The target is a DUF7344 domain-containing protein from Haloarculaceae.

Target sequence: MERDDEGLTEDRIFTLLSMGRRRELLRAVDRLGGEATVGDVTNEIVTGEHGTDAGARARKTVYVSLHQTHLPRLVESGALVHDVHEKTVHLTERGDVLLAYLRFDPTAERAGLLSRVLRPGGRNRAK

Starting antibody Fv, numbered sequentially along each chain: VH: EVQLQQSGTVLARPGTSVKMSCKASGYRFSVYSIHWVKQRPGQGLEWIGSILTYNGGTNYKQKFKGKAKLTAVTSASTAYMEVNSLTNEDSAVYYCTRSQRGSSLAYWGQGTLVTVSA VL: DIQMTQTTSSLSASLGDRVTIGCRASQDVKFLLNWYQQKPDGAVRLLIYYISQLQSGVPSRFSGSGSGTHFSLTISNLEQEDIGTYFCHQAFSGLQTFGSGTKLEIK

Here is the predicted structure of the unmutated complex.
């Protein structure tokens, strides 16, 4: 794990943010207050993708993707801390910087802006 | 309730070191960073650095690299800062603080006064 | 390092006044801009995070605004307990910085 004094390099930031699921994971933890159970994060992502009527299969697919791939990658980068005993995830300072890039990423903003124009006031569904 | 209790006032001589403590309670110590902030008499707040207590990873403002050393003992829920080679410029109140959402510093210790004099 | 400038070092205002404290960053700090109050006894509390989000337990007469590099903290209906020094703080850089502070006195 990189534990150096200047945080993530720009190249590392864009690599971490290159996957839609990782962007959704970061956004979900933030919407839930900066700390949340992995289950609540899963539900938040599922609701954003499939609405409130999503079934158990959709939830399981998202949960597995988070546990096996995207959560470990963000934890290794130092962007999240995973408390395995409480099954919670917590944003770190590095995670907050990643979120700041998401709010001003031109690619994400164009997708999110188009969604807001087409359905004003609704949730951002960039994925 | 989140609380940060800092160690007491230190009177020190130039050229020595001081190690101060910040004992945390009311949350899981290992999941949040502890930040340290310096304030000289009549001056503003100056960020020194942070430690991610989960793995001991540190980040320092350039002027404090080699000057301050941040450590943490998770089993004691305590973060430490050691300041070496003390001079009069190190006379200050030192705060520990825990971040929250937005990297905002929501929980502050009461401060440790360090006075360096011959 | 990102420099945070609070041009006004001190302010004097009357009870009930509306006070605005400015803060300027040397480069874009995105949404990672926070405000703190330090009481005369040294106690520090967070007022505002994410530029404009009110911290729990902070009176609604405090508000924050701005974007990019220019930010403001506004205190409406000034009260005696608002005496203290106000600091902006950027957390976008891994090397965080505070503004120099603005001291607020009632009179």
């Amino acid at each position: 794990m990189e534990r150096d004094d200047e945080g993530l390099t720009e190249d590392r930031i864009f690599t971490l943010l290159s996957m839609g699921r990782r962007r959704e994971l970061l956004r979900a933890v933030d919407r839930l207050g900066g700390e949340a159970t992995v289950g609540d994060v899963t539900n938040e992502i599922v609701t954003g993708e499939h609405g409130t009527d999503a079934g158990a299969r959709a939830r399981k697919t998202v949960y597995v993707s988070l546990h096996q791939t995207h959560l470990p990658r963000l934890v290794e980068s130092g962007a999240l801390v995973h408390d395995v005993h409480e099954k919670t995830v917590h944003l770190t300072e590095r995670g907050d910087v990643l979120l700041a890039y998401l709010r001003f990423d031109p690619t994400a903003e164009r997708a999110g802006l188009l969604s807001r124009v087409l359905r004003p006031g609704g949730r951002n569904r960039a994925k | 309730e989140v609380q940060l209790q800092q160690s007491g006032t230190v009177l020190a001589r130039p050229g020595t070191s001081v190690k101060m403590s910040c004992k945390a309670s009311g949350y899981r110590f290992s999941v949040y960073s502890i930040h340290w902030v310096k304030q000289r008499p009549g001056q503003g707040l100056e960020w020194i650095g942070s430690i991610l207590t989960y793995n001991g990873g540190t980040n320092y403002k350039q002027k404090f690299k080699g000057k301050a050393k941040l450590t943490a003992v998770t089993s004691a829920s305590t973060a430490y800062m050691e300041v070496n080679s003390l001079t009069n410029e190190d006379s200050a109140v030192y705060y520990c603080t825990r971040s929250q959402r937005g990297s905002s510093l929501a929980y502050w210790g009461q401060g440790t006064l360090v006075t360096v004099s011959a | 390092d990102i420099q945070m400038t609070q041009t006004t070092s001190s302010l004097s205002a009357s009870l009930g006044d509306r006070v605005t404290i400015g803060c300027r960053a040397s480069q874009d700090v995105k949404f990672l801009l926070n405000w703190y109050q330090q009481k005369p006894d040294g106690a520090v509390r967070l007022l505002i995070y994410y530029i404009s989000q009110l911290q729990s337990g902070v009176p609604s007469r405090f508000s924050g605004s701005g974007s990019g590099t220019h930010f403001s903290l506004t205190i409406s209906n000034l009260e005696q307990e608002d005496i203290g020094t106000y600091f902006c703080h950027q957390a976008f850089s891994g090397l965080q910085t505070f503004g120099s502070g603005t001291k607020l006195e009632i009179k």

All structures and outcomes below are computational predictions, untested by experiment.

The first mutant combines VH Ser30→Met and Gly57→Asn, and the modelled interaction gets stronger. Position 30 trades a marginal contact with target Val81 for one with Asp83, while Asn57 makes no stable contact. VH Tyr54 gains packing against target Val75, but VH Lys65 loses its salt bridge to target Asp5. These contacts do not clearly explain the gain. This mutant becomes the working design.

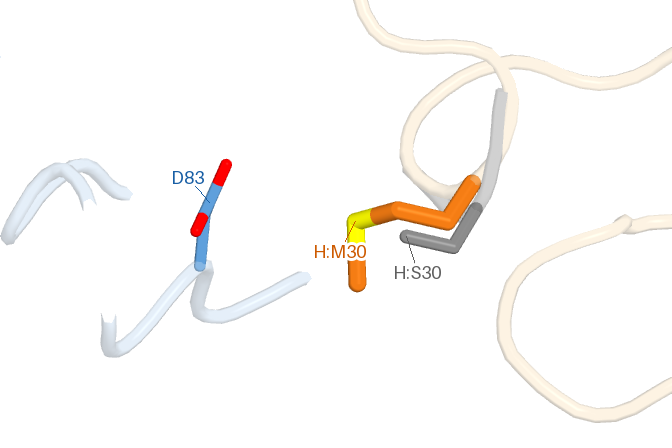
VH Ser30→Met beside target Asp83, with the old side chain gray, the new one orange and target residues blue. Here and below, any dashes link polar atoms that lie close in one sampled model; the description keeps to bonds found in a majority of the models.

With VH Leu52→Phe and VL Ala91→Val, the mutant is predicted to bind more weakly. Phe52 retains leucine's packing against target Val81 and Thr92 and adds Gly78, while VL position 91 loses its slight contact with target Val97. The binder shifts, breaking the hydrogen bond from VH Tyr32 to target Glu35, possibly to accommodate the added bulk. Neither edit is kept.

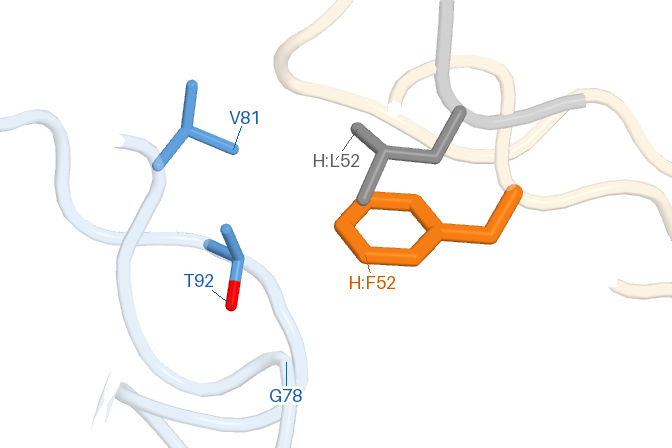
VH Leu52→Phe with target Gly78, Val81 and Thr92.

VH Met30→Ser with Ser103→Arg is far inferior by the score, and yields no reliable binding mode. Met30 only grazed the target, but Ser103 hydrogen-bonded to target Asp96 through both backbone and side chain. Arginine may be too long there despite its complementary charge.

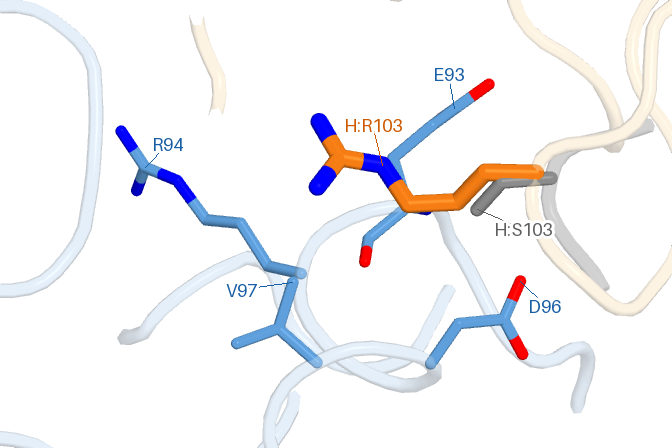
VH Ser103→Arg overlaid on the earlier pose, with target Glu93, Arg94, Asp96 and Val97.

Pairing VL Phe31→Gly with Leu32→Thr is expected to reduce affinity sharply. Phe31 lay against target Leu99, Ala100 and Arg103, and Leu32 against Asp96, Val97 and Ala100. Neither smaller replacement holds a contact and the binder moves, suggesting that this largely helical patch needs substantial nonpolar cover.

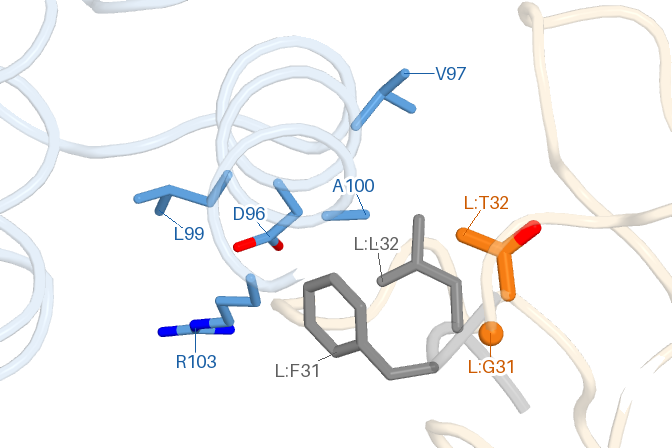
VL Phe31→Gly and Leu32→Thr with target Asp96, Val97, Leu99, Ala100 and Arg103.

The mutant carrying VH Arg28→Leu and Ser33→Arg underperforms badly in silico. Arg28 formed a salt bridge with target Asp83 and rested against Glu86, whereas leucine merely brushes Asp83 and His90. Arg33 presses against target Glu93 without serine's hydrogen bond, and the pose changes. Either lost polar interaction could be responsible.

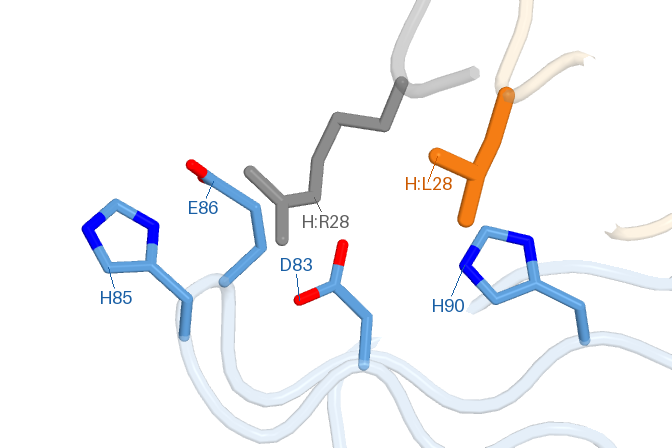
VH Arg28→Leu with target Asp83, His85, Glu86 and His90.

After VH Arg28→Trp and VL Gln96→Glu, the modelled interaction gets much weaker. Tryptophan covers target Val81, Asp83 and His90 but cannot form a salt bridge, and VH Val31 loses Val81 and Asp83 as the binder shifts. VL Glu96 gives up glutamine's faint contact with target Glu93, perhaps through charge repulsion.

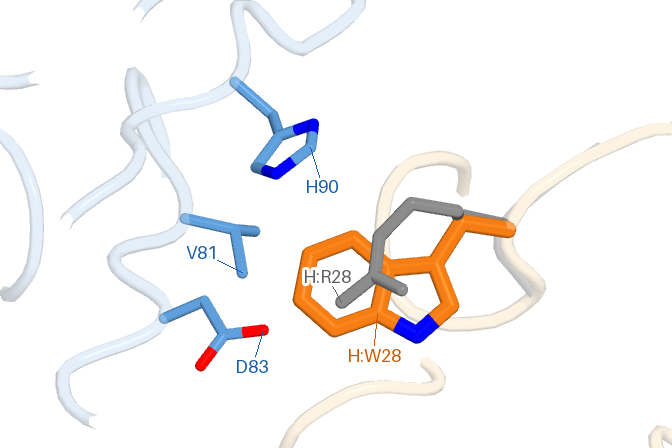
VH Arg28→Trp with target Val81, Asp83 and His90, the old binder overlaid on the new pose.

VH Arg28→His plus Ser103→Arg is predicted to bind far more weakly. His28 hydrogen-bonds to target Asp83 but, being shorter and mostly neutral, probably substitutes poorly for arginine. In the shifted complex, Arg103 only skims target Leu8 and Val97, abandoning serine's hydrogen bonds to Asp96.

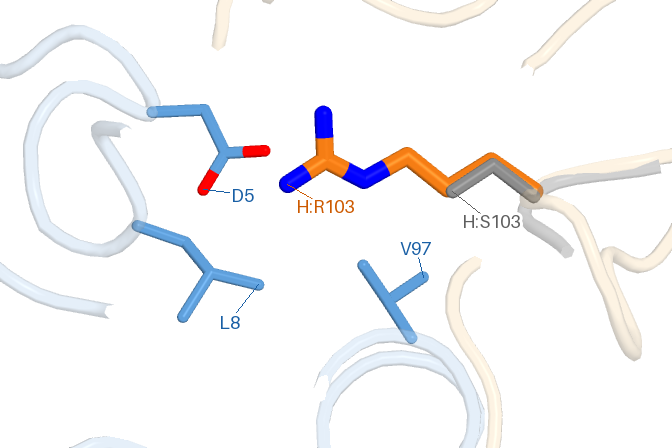
VH Ser103→Arg with target Asp5, Leu8 and Val97, the old binder overlaid on the new pose.

Combining VH Ser99→Leu and Gln100→Gly is expected to enhance affinity. Leu99 exchanges a hydrogen bond to target Glu93 for packing against Thr92 and Glu93, while position 100 remains in marginal contact with Asp96. VH Tyr32 also gains a hydrogen bond and packing with target His90. Better filling of the interface is a plausible cause, though glycine may help by relaxing the loop. Both edits join the working design.

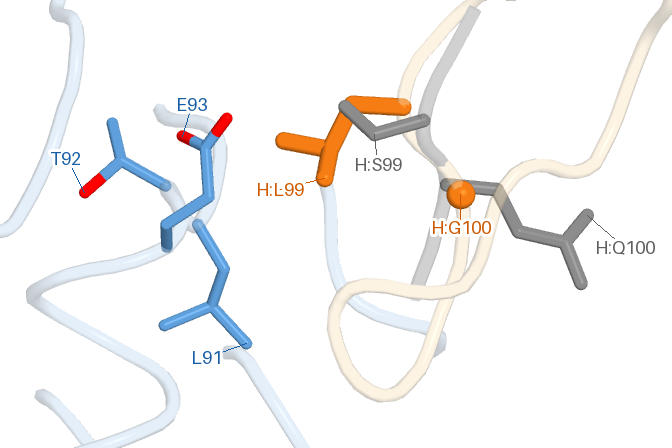
VH Ser99→Leu and Gln100→Gly with target Leu91, Thr92 and Glu93.

A mutant with VH Leu99→Gly and Ser103→Gly is inferior by the score. Gly99 scarcely reaches target Glu93, and Gly103 loses the hydrogen bonds and packing with Asp96. The binder repositions, consistent with these side chains helping to seat CDR-H3 on the target.

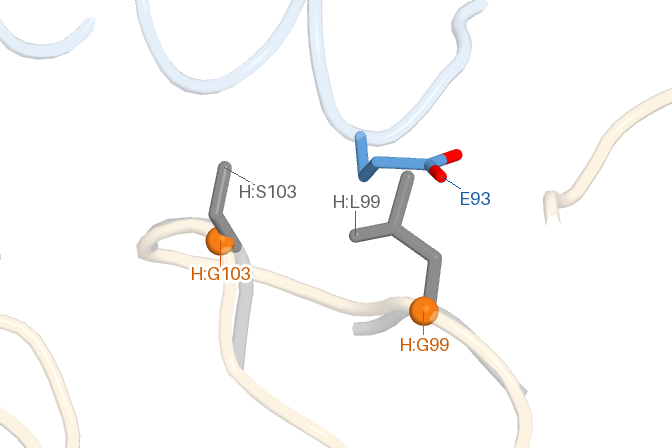
VH Leu99→Gly and Ser103→Gly near target Glu93, the old binder overlaid on the new pose.

VH Arg28→Ile together with Leu99→Gly underperforms in silico. Isoleucine replaces the salt bridge to target Asp83 with glancing contacts at Glu35 and His90, and glycine again removes the packing against Thr92 and Glu93. The pose shifts, and the two losses cannot be weighed separately.

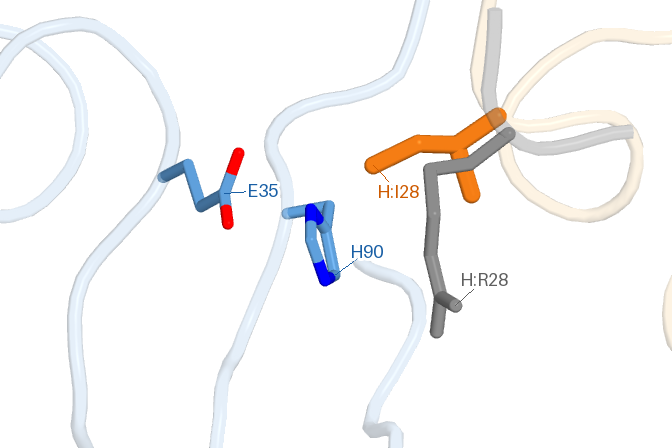
VH Arg28→Ile with target Glu35 and His90, the old binder overlaid on the new pose.

For VH Arg28→Ser with VL Lys30→Gly, the modelled interaction gets far weaker and no dependable pose emerges. Arg28 paired with target Asp83, and Lys30 lay against target Ala100. Removing both long, positive side chains probably costs packing as well as attraction to an acidic surface.

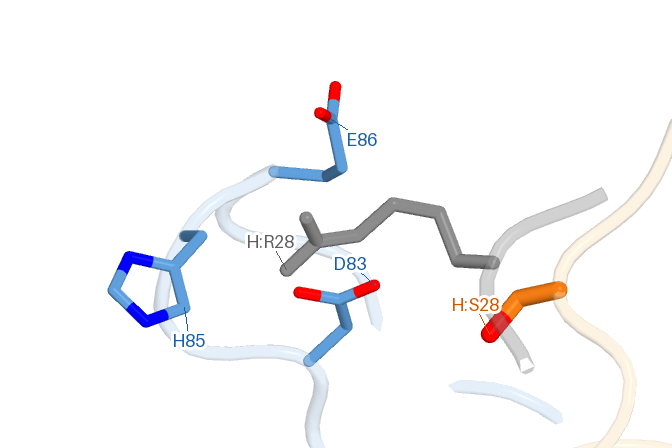
VH Arg28→Ser with target Asp83, His85 and Glu86.

VL Lys30→Leu and Leu32→His are together expected to reduce affinity greatly, leaving the binder's placement uncertain. Both original residues contacted target Ala100, with Leu32 also covering Asp96 and Val97. A polar ring may suit that patch poorly, although the lost lysine could also matter.

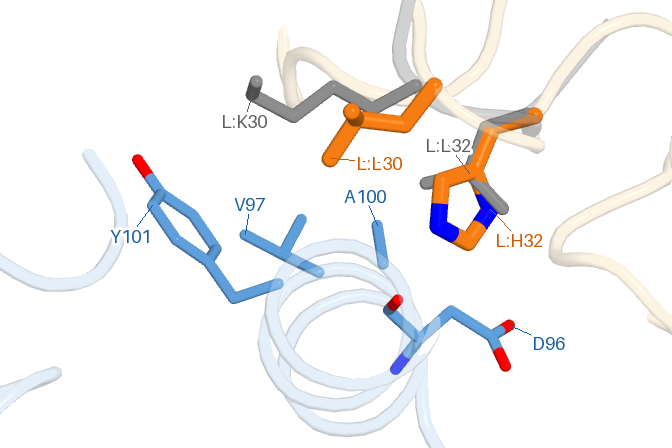
VL Lys30→Leu and Leu32→His overlaid on the earlier pose, with target Asp96, Val97, Ala100 and Tyr101.

The mutant bearing VH Arg28→Tyr and Gly56→Leu is far inferior by the score. Tyr28 rests against target Asp83 without a salt bridge, and VH Val31 loses its contact with that aspartate. Position 56, which only grazed target Met1, now has no stable partner, so the missing charge at 28 seems the likelier cause.

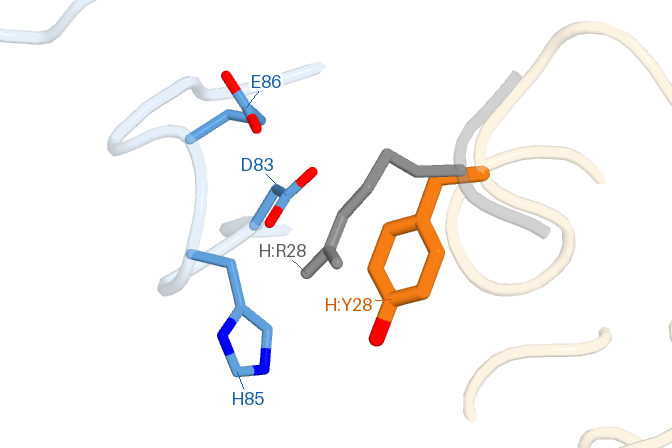
VH Arg28→Tyr with target Asp83, His85 and Glu86.

With VH Tyr32→Met and VL Phe92→Thr, the Fv is predicted to bind much more weakly. Methionine cannot reproduce tyrosine's hydrogen bonds to target Glu35 and His90. Phe92 covered target Val97, Ala100 and Tyr101, whereas threonine hardly reaches Val97. Both aromatic residues may therefore contribute.

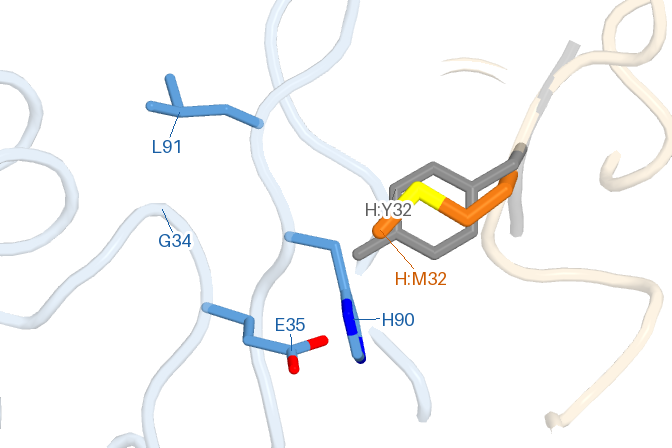
VH Tyr32→Met with target Gly34, Glu35, His90 and Leu91.

VH Arg28→Thr combined with VL Leu32→Phe underperforms severely in silico, with no trustworthy arrangement of the complex. Threonine cannot supply the salt bridge to target Asp83. Phenylalanine might crowd leucine's site on target Asp96, Val97 and Ala100, but its own effect is unresolved.

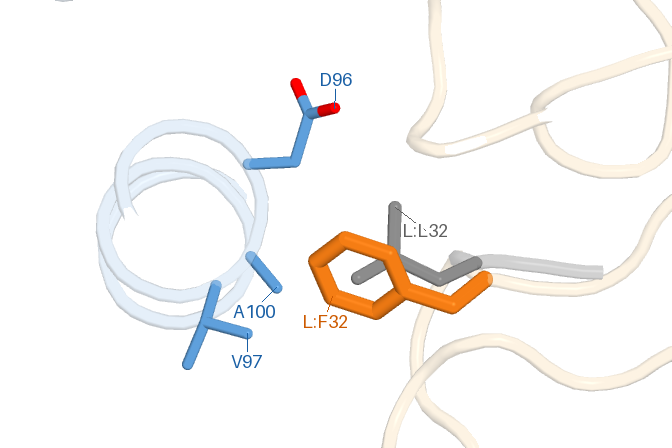
VL Leu32→Phe overlaid on the earlier pose, with target Asp96, Val97 and Ala100.

Introducing VH Arg28→His and Arg101→Ile makes the modelled interaction far weaker, and the binding mode is unclear. Arg101 formed a salt bridge with target Asp30 and hydrogen bonds to the backbone of Asp30 and Gly33, which an isoleucine side chain cannot do. With Arg28 also gone, the mutant presumably lacks two charged anchors.

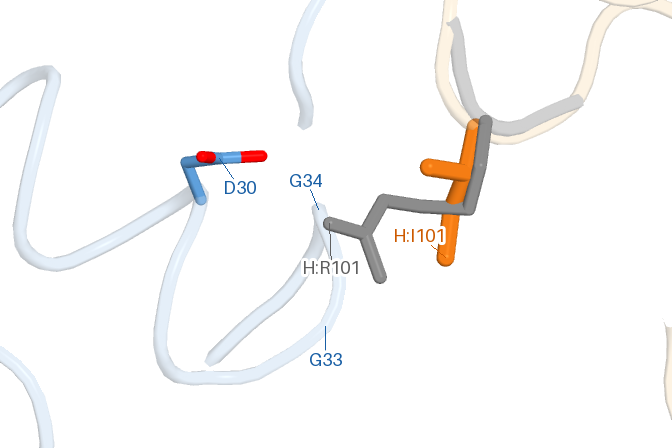
VH Arg101→Ile overlaid on the earlier pose, with target Asp30, Gly33 and Gly34.

The mutant with VH Gly56→Trp and VL Tyr50→Arg is predicted to bind more tightly. Tyr50 hydrogen-bonded to target Asp30 and Asp96, and arginine forms salt bridges with both. Trp56 makes no persistent contact, so charge pairing is the more likely source of the gain, although neither edit is tested alone. Both enter the working design.

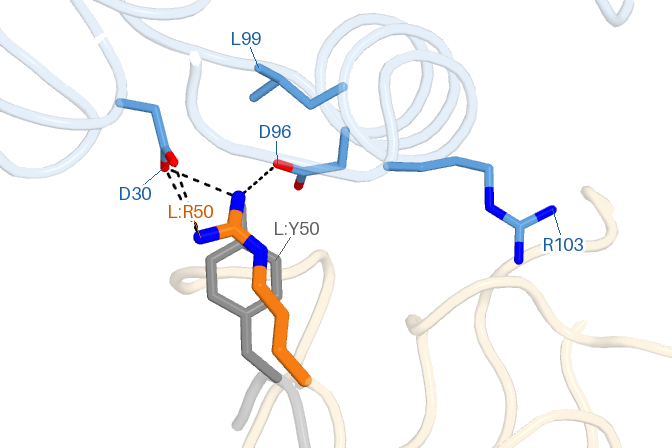
VL Tyr50→Arg with target Asp30, Asp96, Leu99 and Arg103.

This is the best design overall, far superior to the start by the score and with a confidently predicted interface. It carries VH Ser30→Met, Gly56→Trp, Gly57→Asn, Ser99→Leu and Gln100→Gly, and VL Tyr50→Arg.

Final sequence: VH: EVQLQQSGTVLARPGTSVKMSCKASGYRFMVYSIHWVKQRPGQGLEWIGSILTYNWNTNYKQKFKGKAKLTAVTSASTAYMEVNSLTNEDSAVYYCTRLGRGSSLAYWGQGTLVTVSA VL: DIQMTQTTSSLSASLGDRVTIGCRASQDVKFLLNWYQQKPDGAVRLLIYRISQLQSGVPSRFSGSGSGTHFSLTISNLEQEDIGTYFCHQAFSGLQTFGSGTKLEIK

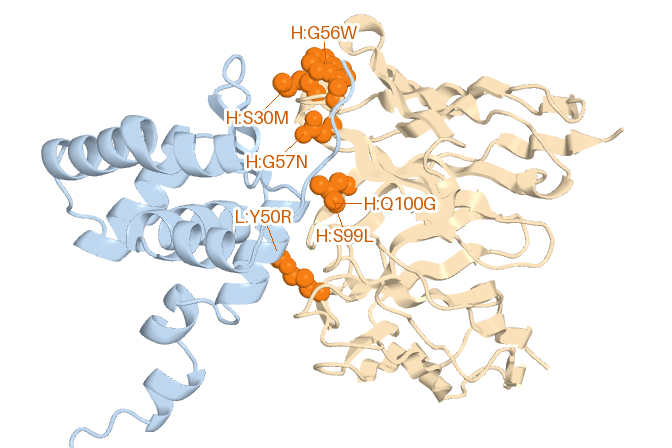
The final complex, with the target pale blue, the binder pale orange and side chains that differ from the start as orange spheres.

Although paired edits leave individual contributions uncertain, the predictions favor arginines facing the target's aspartates: VH Arg28 at Asp83, VH Arg101 at Asp30, and VL Arg50 between Asp30 and Asp96. Other polar sites appear to need hydrogen-bond donors, with VH Tyr32 at target Glu35 and His90, VH Ser33 and His35 at Glu93, and the small VH Ser103 at Asp96. Nonpolar packing completes the interface: VH Val31 and Tyr54 on target Val81, VH Leu99 on Thr92 and Glu93, and VL Phe31, Leu32 and Phe92 across Val97, Ala100, Tyr101 and Arg103. The predictions argue against replacing VH Arg28, shrinking these packing residues, or putting arginine at VH 33 or 103, where a nearby target carboxylate does not by itself ensure a salt bridge.